Side-chain swaps in a minibinder against peptide deformylase

The site on bacterial peptide deformylase posed a problem of mixed chemistry: hydrophobic side chains lay among charged residues and exposed loop backbone. A binder had to cover the nonpolar surface without stripping water from polar groups and leaving them unpaired.

Target sequence: MKFEIRISMQRRELVIRNVMLKIIKYPDDFLRKKSEEVKDFKDPQIAKLVSDMLKTMEAEKGIGLAAPQVNSSLRICVVRVDNTAHILINPKIKSFSRKKEVFEEGCLSFPGKFFPVERPVKVKIKAKDLDGRKIKIKAEGLLARVLQHEIDHLDGVLIIDRIVK

Starting minibinder, 64 residues: MSLRERLRAFIEFLTHGTGAMVRQELRRLLRRTAGASEEEFREALERYFAQFPQFEDDLEEIER

Predicted complex (target, then binder):
Amino acid sequence: MKFEIRISMQRRELVIRNVMLKIIKYPDDFLRKKSEEVKDFKDPQIAKLVSDMLKTMEAEKGIGLAAPQVNSSLRICVVRVDNTAHILINPKIKSFSRKKEVFEEGCLSFPGKFFPVERPVKVKIKAKDLDGRKIKIKAEGLLARVLQHEIDHLDGVLIIDRIVK
Amino acid sequence: MSLRERLRAFIEFLTHGTGAMVRQELRRLLRRTAGASEEEFREALERYFAQFPQFEDDLEEIER
Repeated sequence: MKFEIRISMQRRELVIRNVMLKIIKYPDDFLRKKSEEVKDFKDPQIAKLVSDMLKTMEAEKGIGLAAPQVNSSLRICVVRVDNTAHILINPKIKSFSRKKEVFEEGCLSFPGKFFPVERPVKVKIKAKDLDGRKIKIKAEGLLARVLQHEIDHLDGVLIIDRIVK
Repeated sequence: MSLRERLRAFIEFLTHGTGAMVRQELRRLLRRTAGASEEEFREALERYFAQFPQFEDDLEEIER
């Protein structure tokens, strides 16, 4: 089940791509709310939100986006690394590696800012796809970092909470 | 400007969102390819960017 939406700016005549969804910026309190699990996967608003999030992420040159950043309380995030779009509904981190690394992280909700953040280098994640089917991800490196970053958003955790001095 | 100089400029421009997380990896690429020919560097650059369809137009701009 591979549905890859590749929208190349080279193929579009329209050069101006408005951000499909508005990005919520820190210190808006909405970013601190805990997301609610998706229960009705047949609700067409779920697929529409995911599609709009993917377009917004691409337009903003992001590699990850979480639903709270676009004013949704749903437990959904998207990540694009390894030439693959990862759509995670109701994600849960099942395990973390003991080894950690410090990496500079940016966030669309903190425009123009970077912070050093320490995270486990590997994670195992369970989630649901758009059809409500179980998926498992064993991630390392950049993918592991981005997934943890986006899942933090779903719990109201921001990169400023994890800054290393 | 050389290809390496254009990549350095892109890295400095890459200051927003989660896309900025690739900056450190691109800096490592520059260091690991310091002795490479321009062709070898171009191939390494293209291989790295293949992971990120959202950066296809940026790669084209860098390679201009």

All structures and effects described here were computed rather than measured. Each variant was compared with its parent, the best design up to that point.

G19A+Q51N was predicted to strengthen binding and became the parent. In binder helix 2, Ala19 only grazed the target, as glycine had. In helix 3, Asn51 stayed against target Asp82 but lacked the earlier backbone hydrogen bonds to Asp82 and Asn83. These contacts did not explain the gain, although alanine may have steadied its helix.

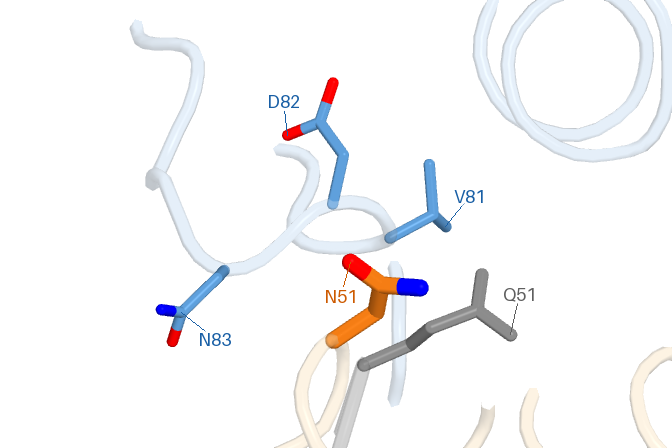
Q51N near target Val81, Asp82 and Asn83, with the old side chain gray, the new one orange and target residues blue. Each close-up shows one of several predicted models, with close polar atoms joined by dashes; the text counts only contacts that most of the models share.

T18V+F52D greatly weakened predicted binding, leaving no reliable placement for the binder. In the parent, Thr18 of helix 2 hydrogen-bonded to the backbone of target Ile63 and Gly64, while loop residue Phe52 lay against target Ile63, Val81 and Leu142. Either removing the hydroxyl or putting a charge on that hydrophobic patch could have been responsible.

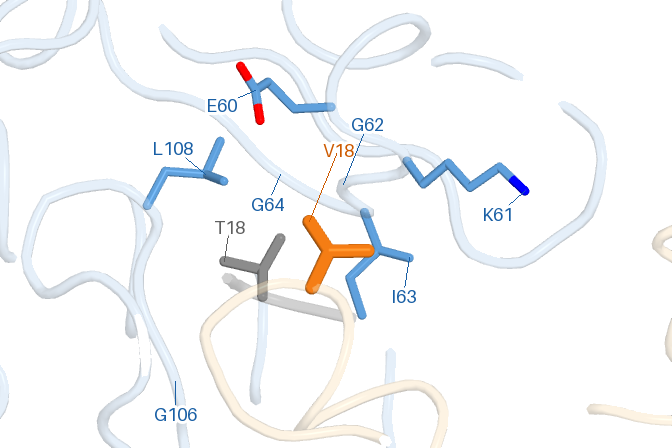
T18V, overlaid on the parent's pose, near target Gly62, Ile63 and Gly64.

Q54W+E60W was also predicted to weaken binding severely, and the bound arrangement became uncertain. The binder's loop residue Gln54 had hydrogen-bonded to the backbone of target Gly62, whereas its Glu60, in helix 4, had no lasting contact. Crowding by tryptophan at position 54 was plausible, but was not tested alone.

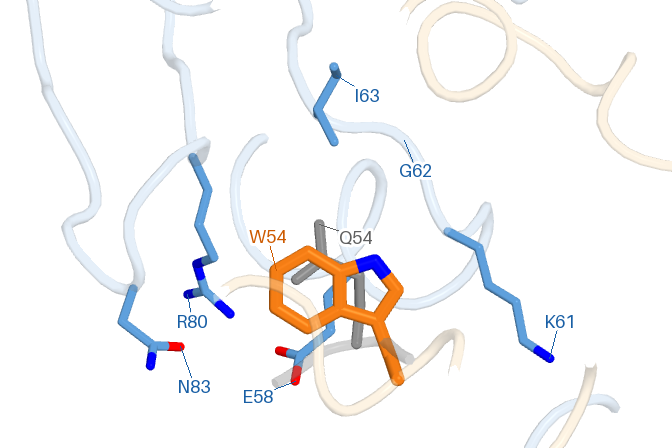
Q54W near target Lys61, Gly62 and Arg80.

With N51Y+E60Y, predicted binding was far weaker and no dependable complex emerged. An aromatic ring may have fitted poorly where binder Asn51 had met target Asp82. However, this variant and the previous one both replaced binder Glu60, so an indirect role for that residue remained possible.

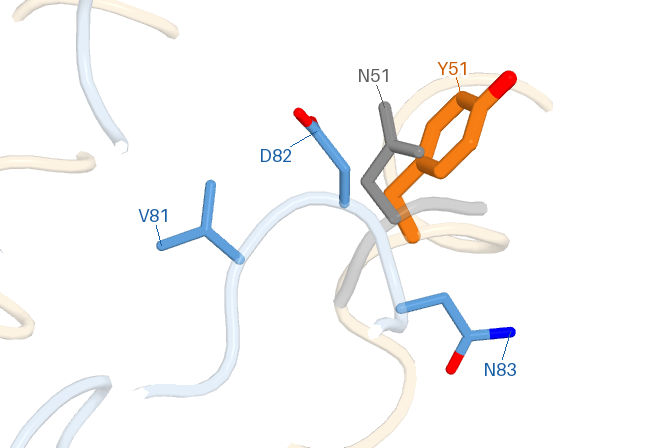
N51Y near target Val81, Asp82 and Asn83.

A20V was predicted to strengthen binding and was carried forward. Ala20, in binder helix 2, had scarcely reached target Glu104, Gly106 and Phe114. Valine packed against these residues and Glu105, suggesting that its added methyl groups filled space that alanine had left open.

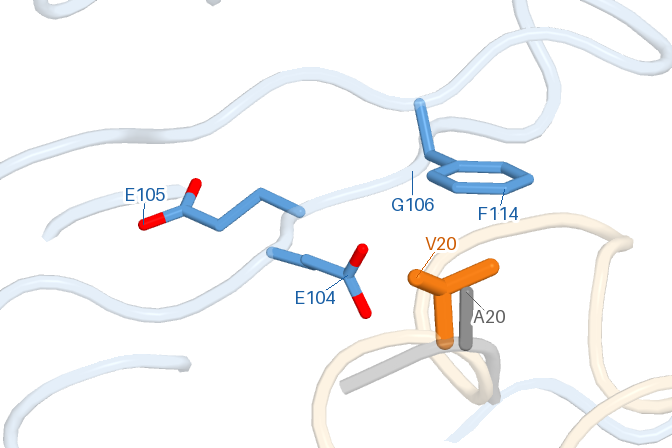
A20V among target Glu104, Glu105, Gly106 and Phe114.

V22M+Q54M strengthened predicted binding and gave the next parent. Met22, in binder helix 2, retained valine's contact with target Ile63. Binder Met54 gave up the hydrogen bond to target Gly62, stayed against Lys61 and reached Arg80. Flexible methionine may have suited the aliphatic stems of those basic side chains, although neither swap was isolated.

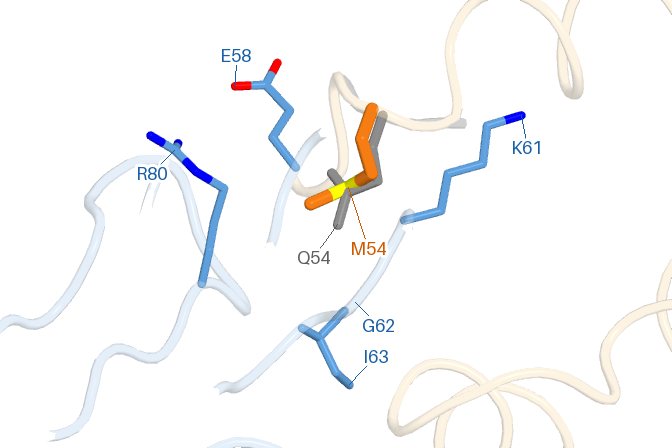
Q54M near target Lys61, Gly62 and Arg80.

M22V+N51Q, which restored two starting residues, was predicted to weaken binding. Binder Val22 only brushed target Ile63 and Leu142, and Gln51 exchanged packing on target Asp82 for a backbone hydrogen bond with Asn83. Elsewhere, binder Met21 gained contact with target Ile63, while Met54 lost target Arg80. Looser packing may have outweighed the new contacts.

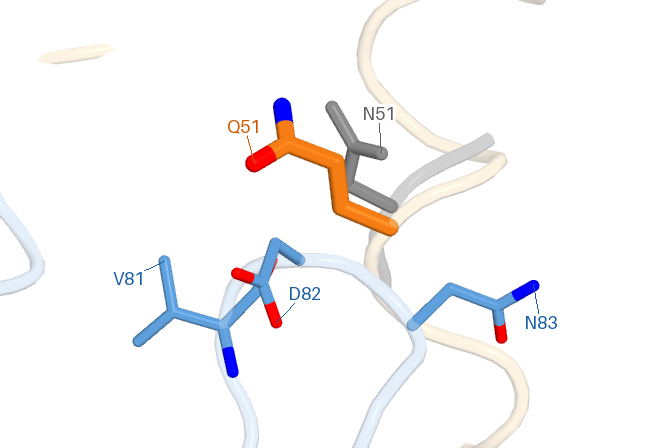
N51Q near target Val81, Asp82 and Asn83.

For M54E+F55D, the prediction was much weaker binding, with no well-defined docking. Binder loop residues Met54 and Phe55 had both rested on target Lys61, with Met54 also against Arg80. Acids might seem natural partners for these basic residues, but the lost nonpolar contact and the cost of desolvating carboxylates probably exceeded any attraction.

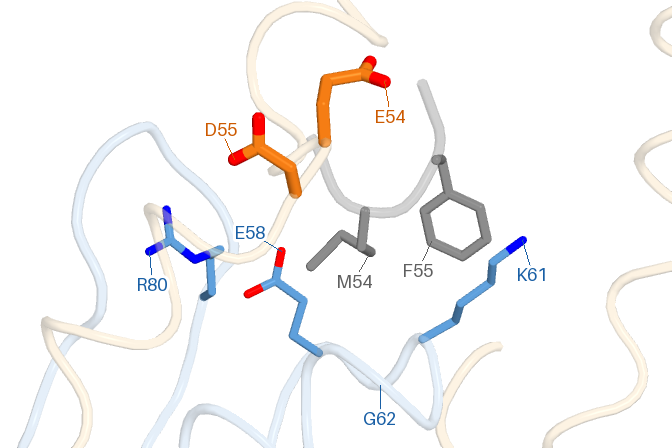
M54E+F55D, overlaid on the parent's pose, near target Glu58, Lys61 and Arg80.

H16N left predicted binding about the same, and the parent was kept. In a binder loop, His16 had hydrogen-bonded to target Glu60 and touched Leu108. Asparagine instead bonded to the backbone of target Gly112, so one polar interaction appeared to compensate for another.

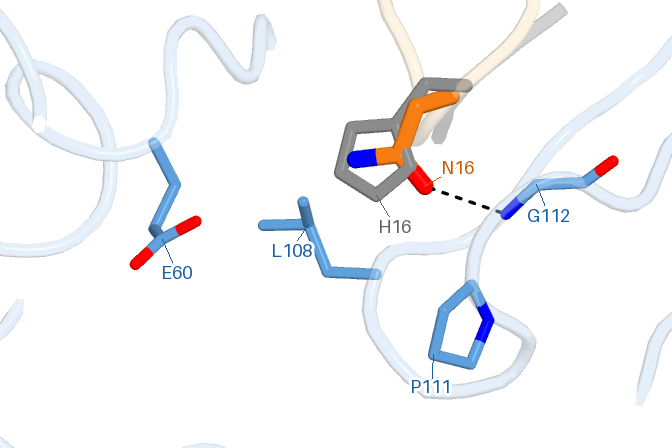
H16N near target Glu60, Leu108 and Gly112.

A19G+A36M made little difference to predicted binding and was not adopted. Binder position 19 skimmed target Lys61 and Ile63 with either residue, and loop position 36 formed no persistent contact. New contacts from binder His16 to target Pro111 and Gly112, and from binder Met54 to target Glu58, brought no net benefit. Ala19 thus seemed dispensable in this setting.

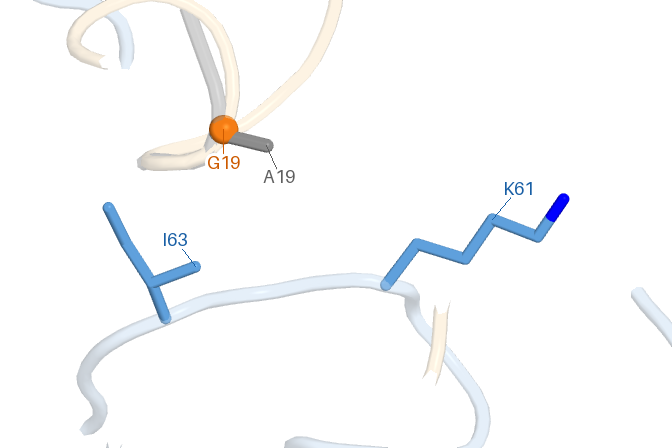
A19G near target Lys61 and Ile63.

M21L was predicted to weaken binding sharply. From binder helix 2, Met21 had extended across target Glu105, Arg145, Val146 and His149. Leucine kept Glu105 and Arg145 but met Phe103 and Leu142 in place of Val146 and His149. Hydrophobicity alone was apparently insufficient, and the pocket seemed to need methionine's longer, unbranched chain.

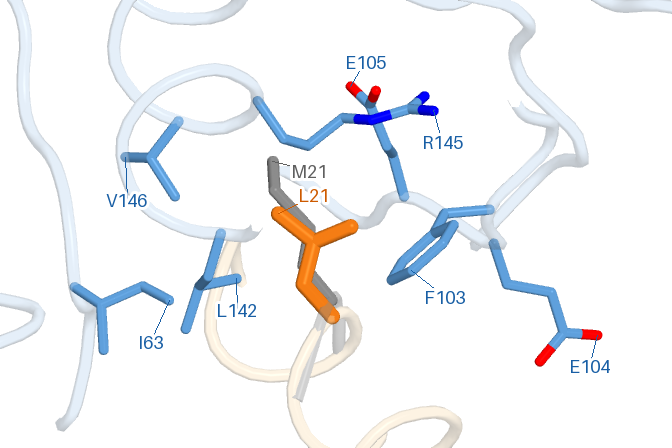
M21L among target Phe103, Glu105, Leu142, Arg145 and Val146.

A19E+M22F produced a large drop in predicted binding. Binder Glu19 formed no salt bridge with target Lys61, which it hardly reached. Phe22 contacted target Ile63 and Leu142, but binder Phe52, Met54 and Phe55 lost their respective contacts with target Ile63, Arg80 and Lys61. The rigid ring may have displaced that binder loop, though the new charge could also have contributed.

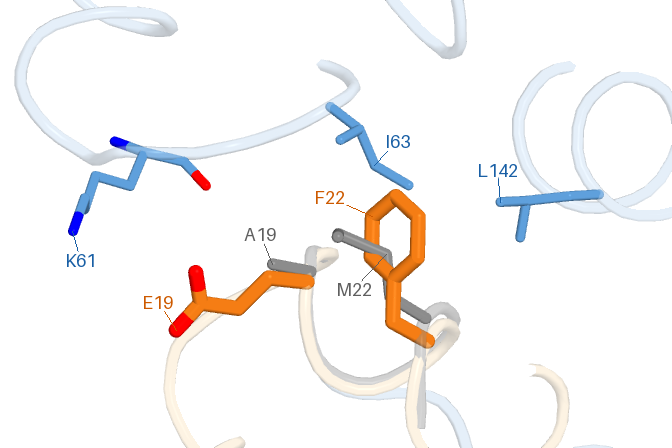
A19E+M22F near target Lys61, Ile63 and Leu142.

Q24I weakened predicted binding. Gln24, in binder helix 2, had both leaned on target Phe103 and hydrogen-bonded to the backbone of Val102. Isoleucine preserved only the packing, and contacts from binder Arg28 to target Phe103 and from binder Phe52 to target Leu142 disappeared. The amide probably helped align the helix with the target strand.

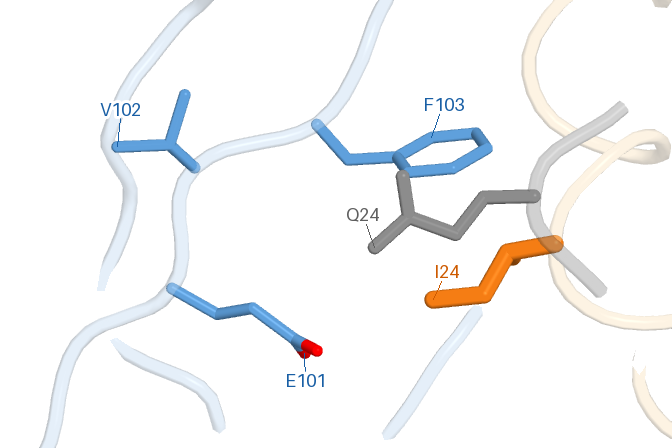
Q24I beside target Glu101, Val102 and Phe103.

T18I was predicted to weaken binding greatly. Isoleucine packed against target Ile63, Gly64, Val146 and His149, but could not reproduce threonine's hydrogen bonds to the Ile63 and Gly64 backbone. Covering those polar groups without a partner was the likely penalty, consistent with the earlier variant containing T18V.

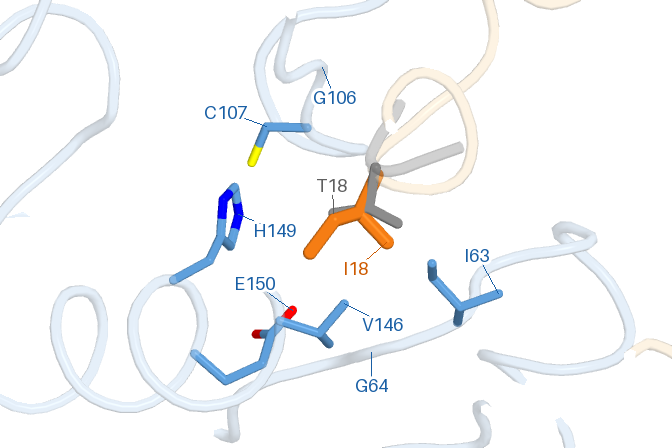
T18I among target Ile63, Gly64, Val146 and His149.

After E25L+N51K, predicted binding was much weaker. Leu25, in binder helix 2, touched target Phe103 and Leu142 as glutamate had, while Lys51 made only glancing contact with target Asp82 despite their opposite charges. Binder Met22 and Met54 also lost target Ile63 and Arg80, respectively. The interface appeared to have shifted, but the effect could not be assigned to either swap.

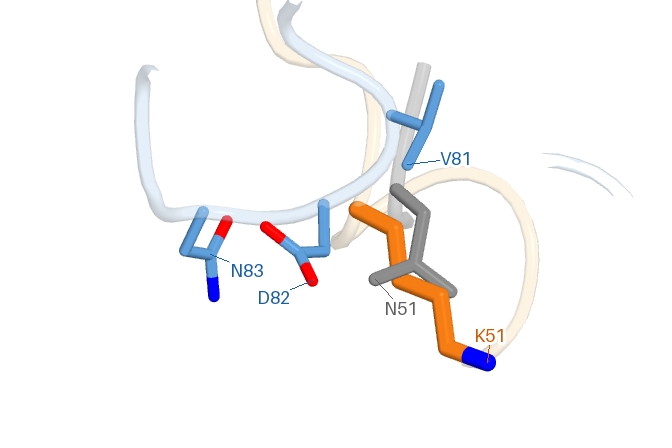
N51K near target Val81, Asp82 and Asn83.

R23K was predicted to weaken binding. At this position in binder helix 2, lysine kept the salt bridge to target Glu104 but lost arginine's packing on Phe114. Binder Arg27 also lost its bridge to Glu104, and binder Arg28 and Phe52 came away from target Phe103 and Leu142, respectively. Arginine's flat guanidinium group probably offered a fit that charge alone could not.

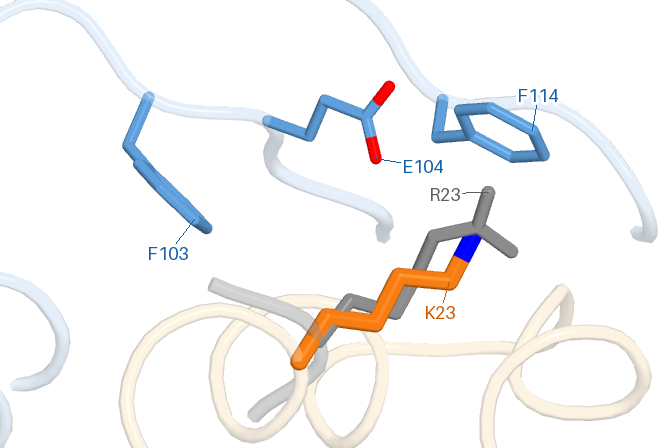
R23K near target Phe103, Glu104 and Phe114.

The best design overall carried G19A+A20V+V22M+Q51N+Q54M. Its interface was modelled with confidence, and it was predicted to bind far more strongly than the starting minibinder.

Final sequence: MSLRERLRAFIEFLTHGTAVMMRQELRRLLRRTAGASEEEFREALERYFANFPMFEDDLEEIER

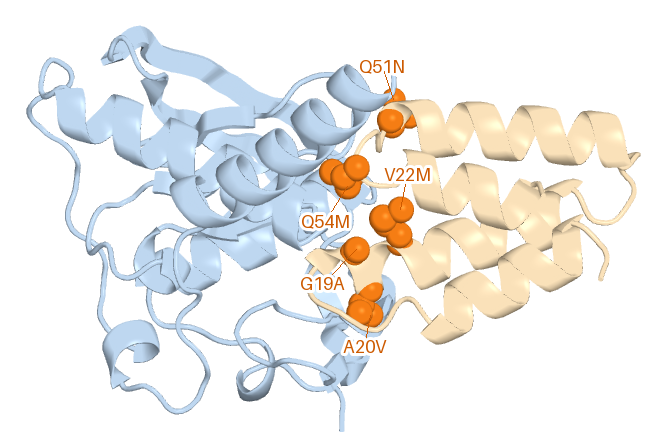
The whole final complex, with the target pale blue, the binder pale orange and side chains that differ from the start as orange spheres.

Taken together, the predictions favored an interface carried by binder helix 2. Its preferred residues were Thr18, with a hydroxyl for the target backbone at Ile63 and Gly64; Val20, with compact bulk near target Gly106 and Phe114; and Met21, with the reach for target Val146 and His149. Binder Arg23 supplied both charge and packing at target Glu104 and Phe114, and Gln24 offered an amide to the backbone of target Val102.

Paired swaps gave less direct support for binder Met22 and Phe52 against target Ile63, Asn51 beside target Asp82, and nonpolar Met54 and Phe55 along target Lys61. The predictions disfavored variants that put acids at binder positions 52, 54 and 55, or aromatic rings at 22, 51, 54 and 60. They also argued against replacing backbone-bonding side chains with hydrophobic ones, and against seemingly conservative swaps that kept charge or hydrophobicity but sacrificed shape.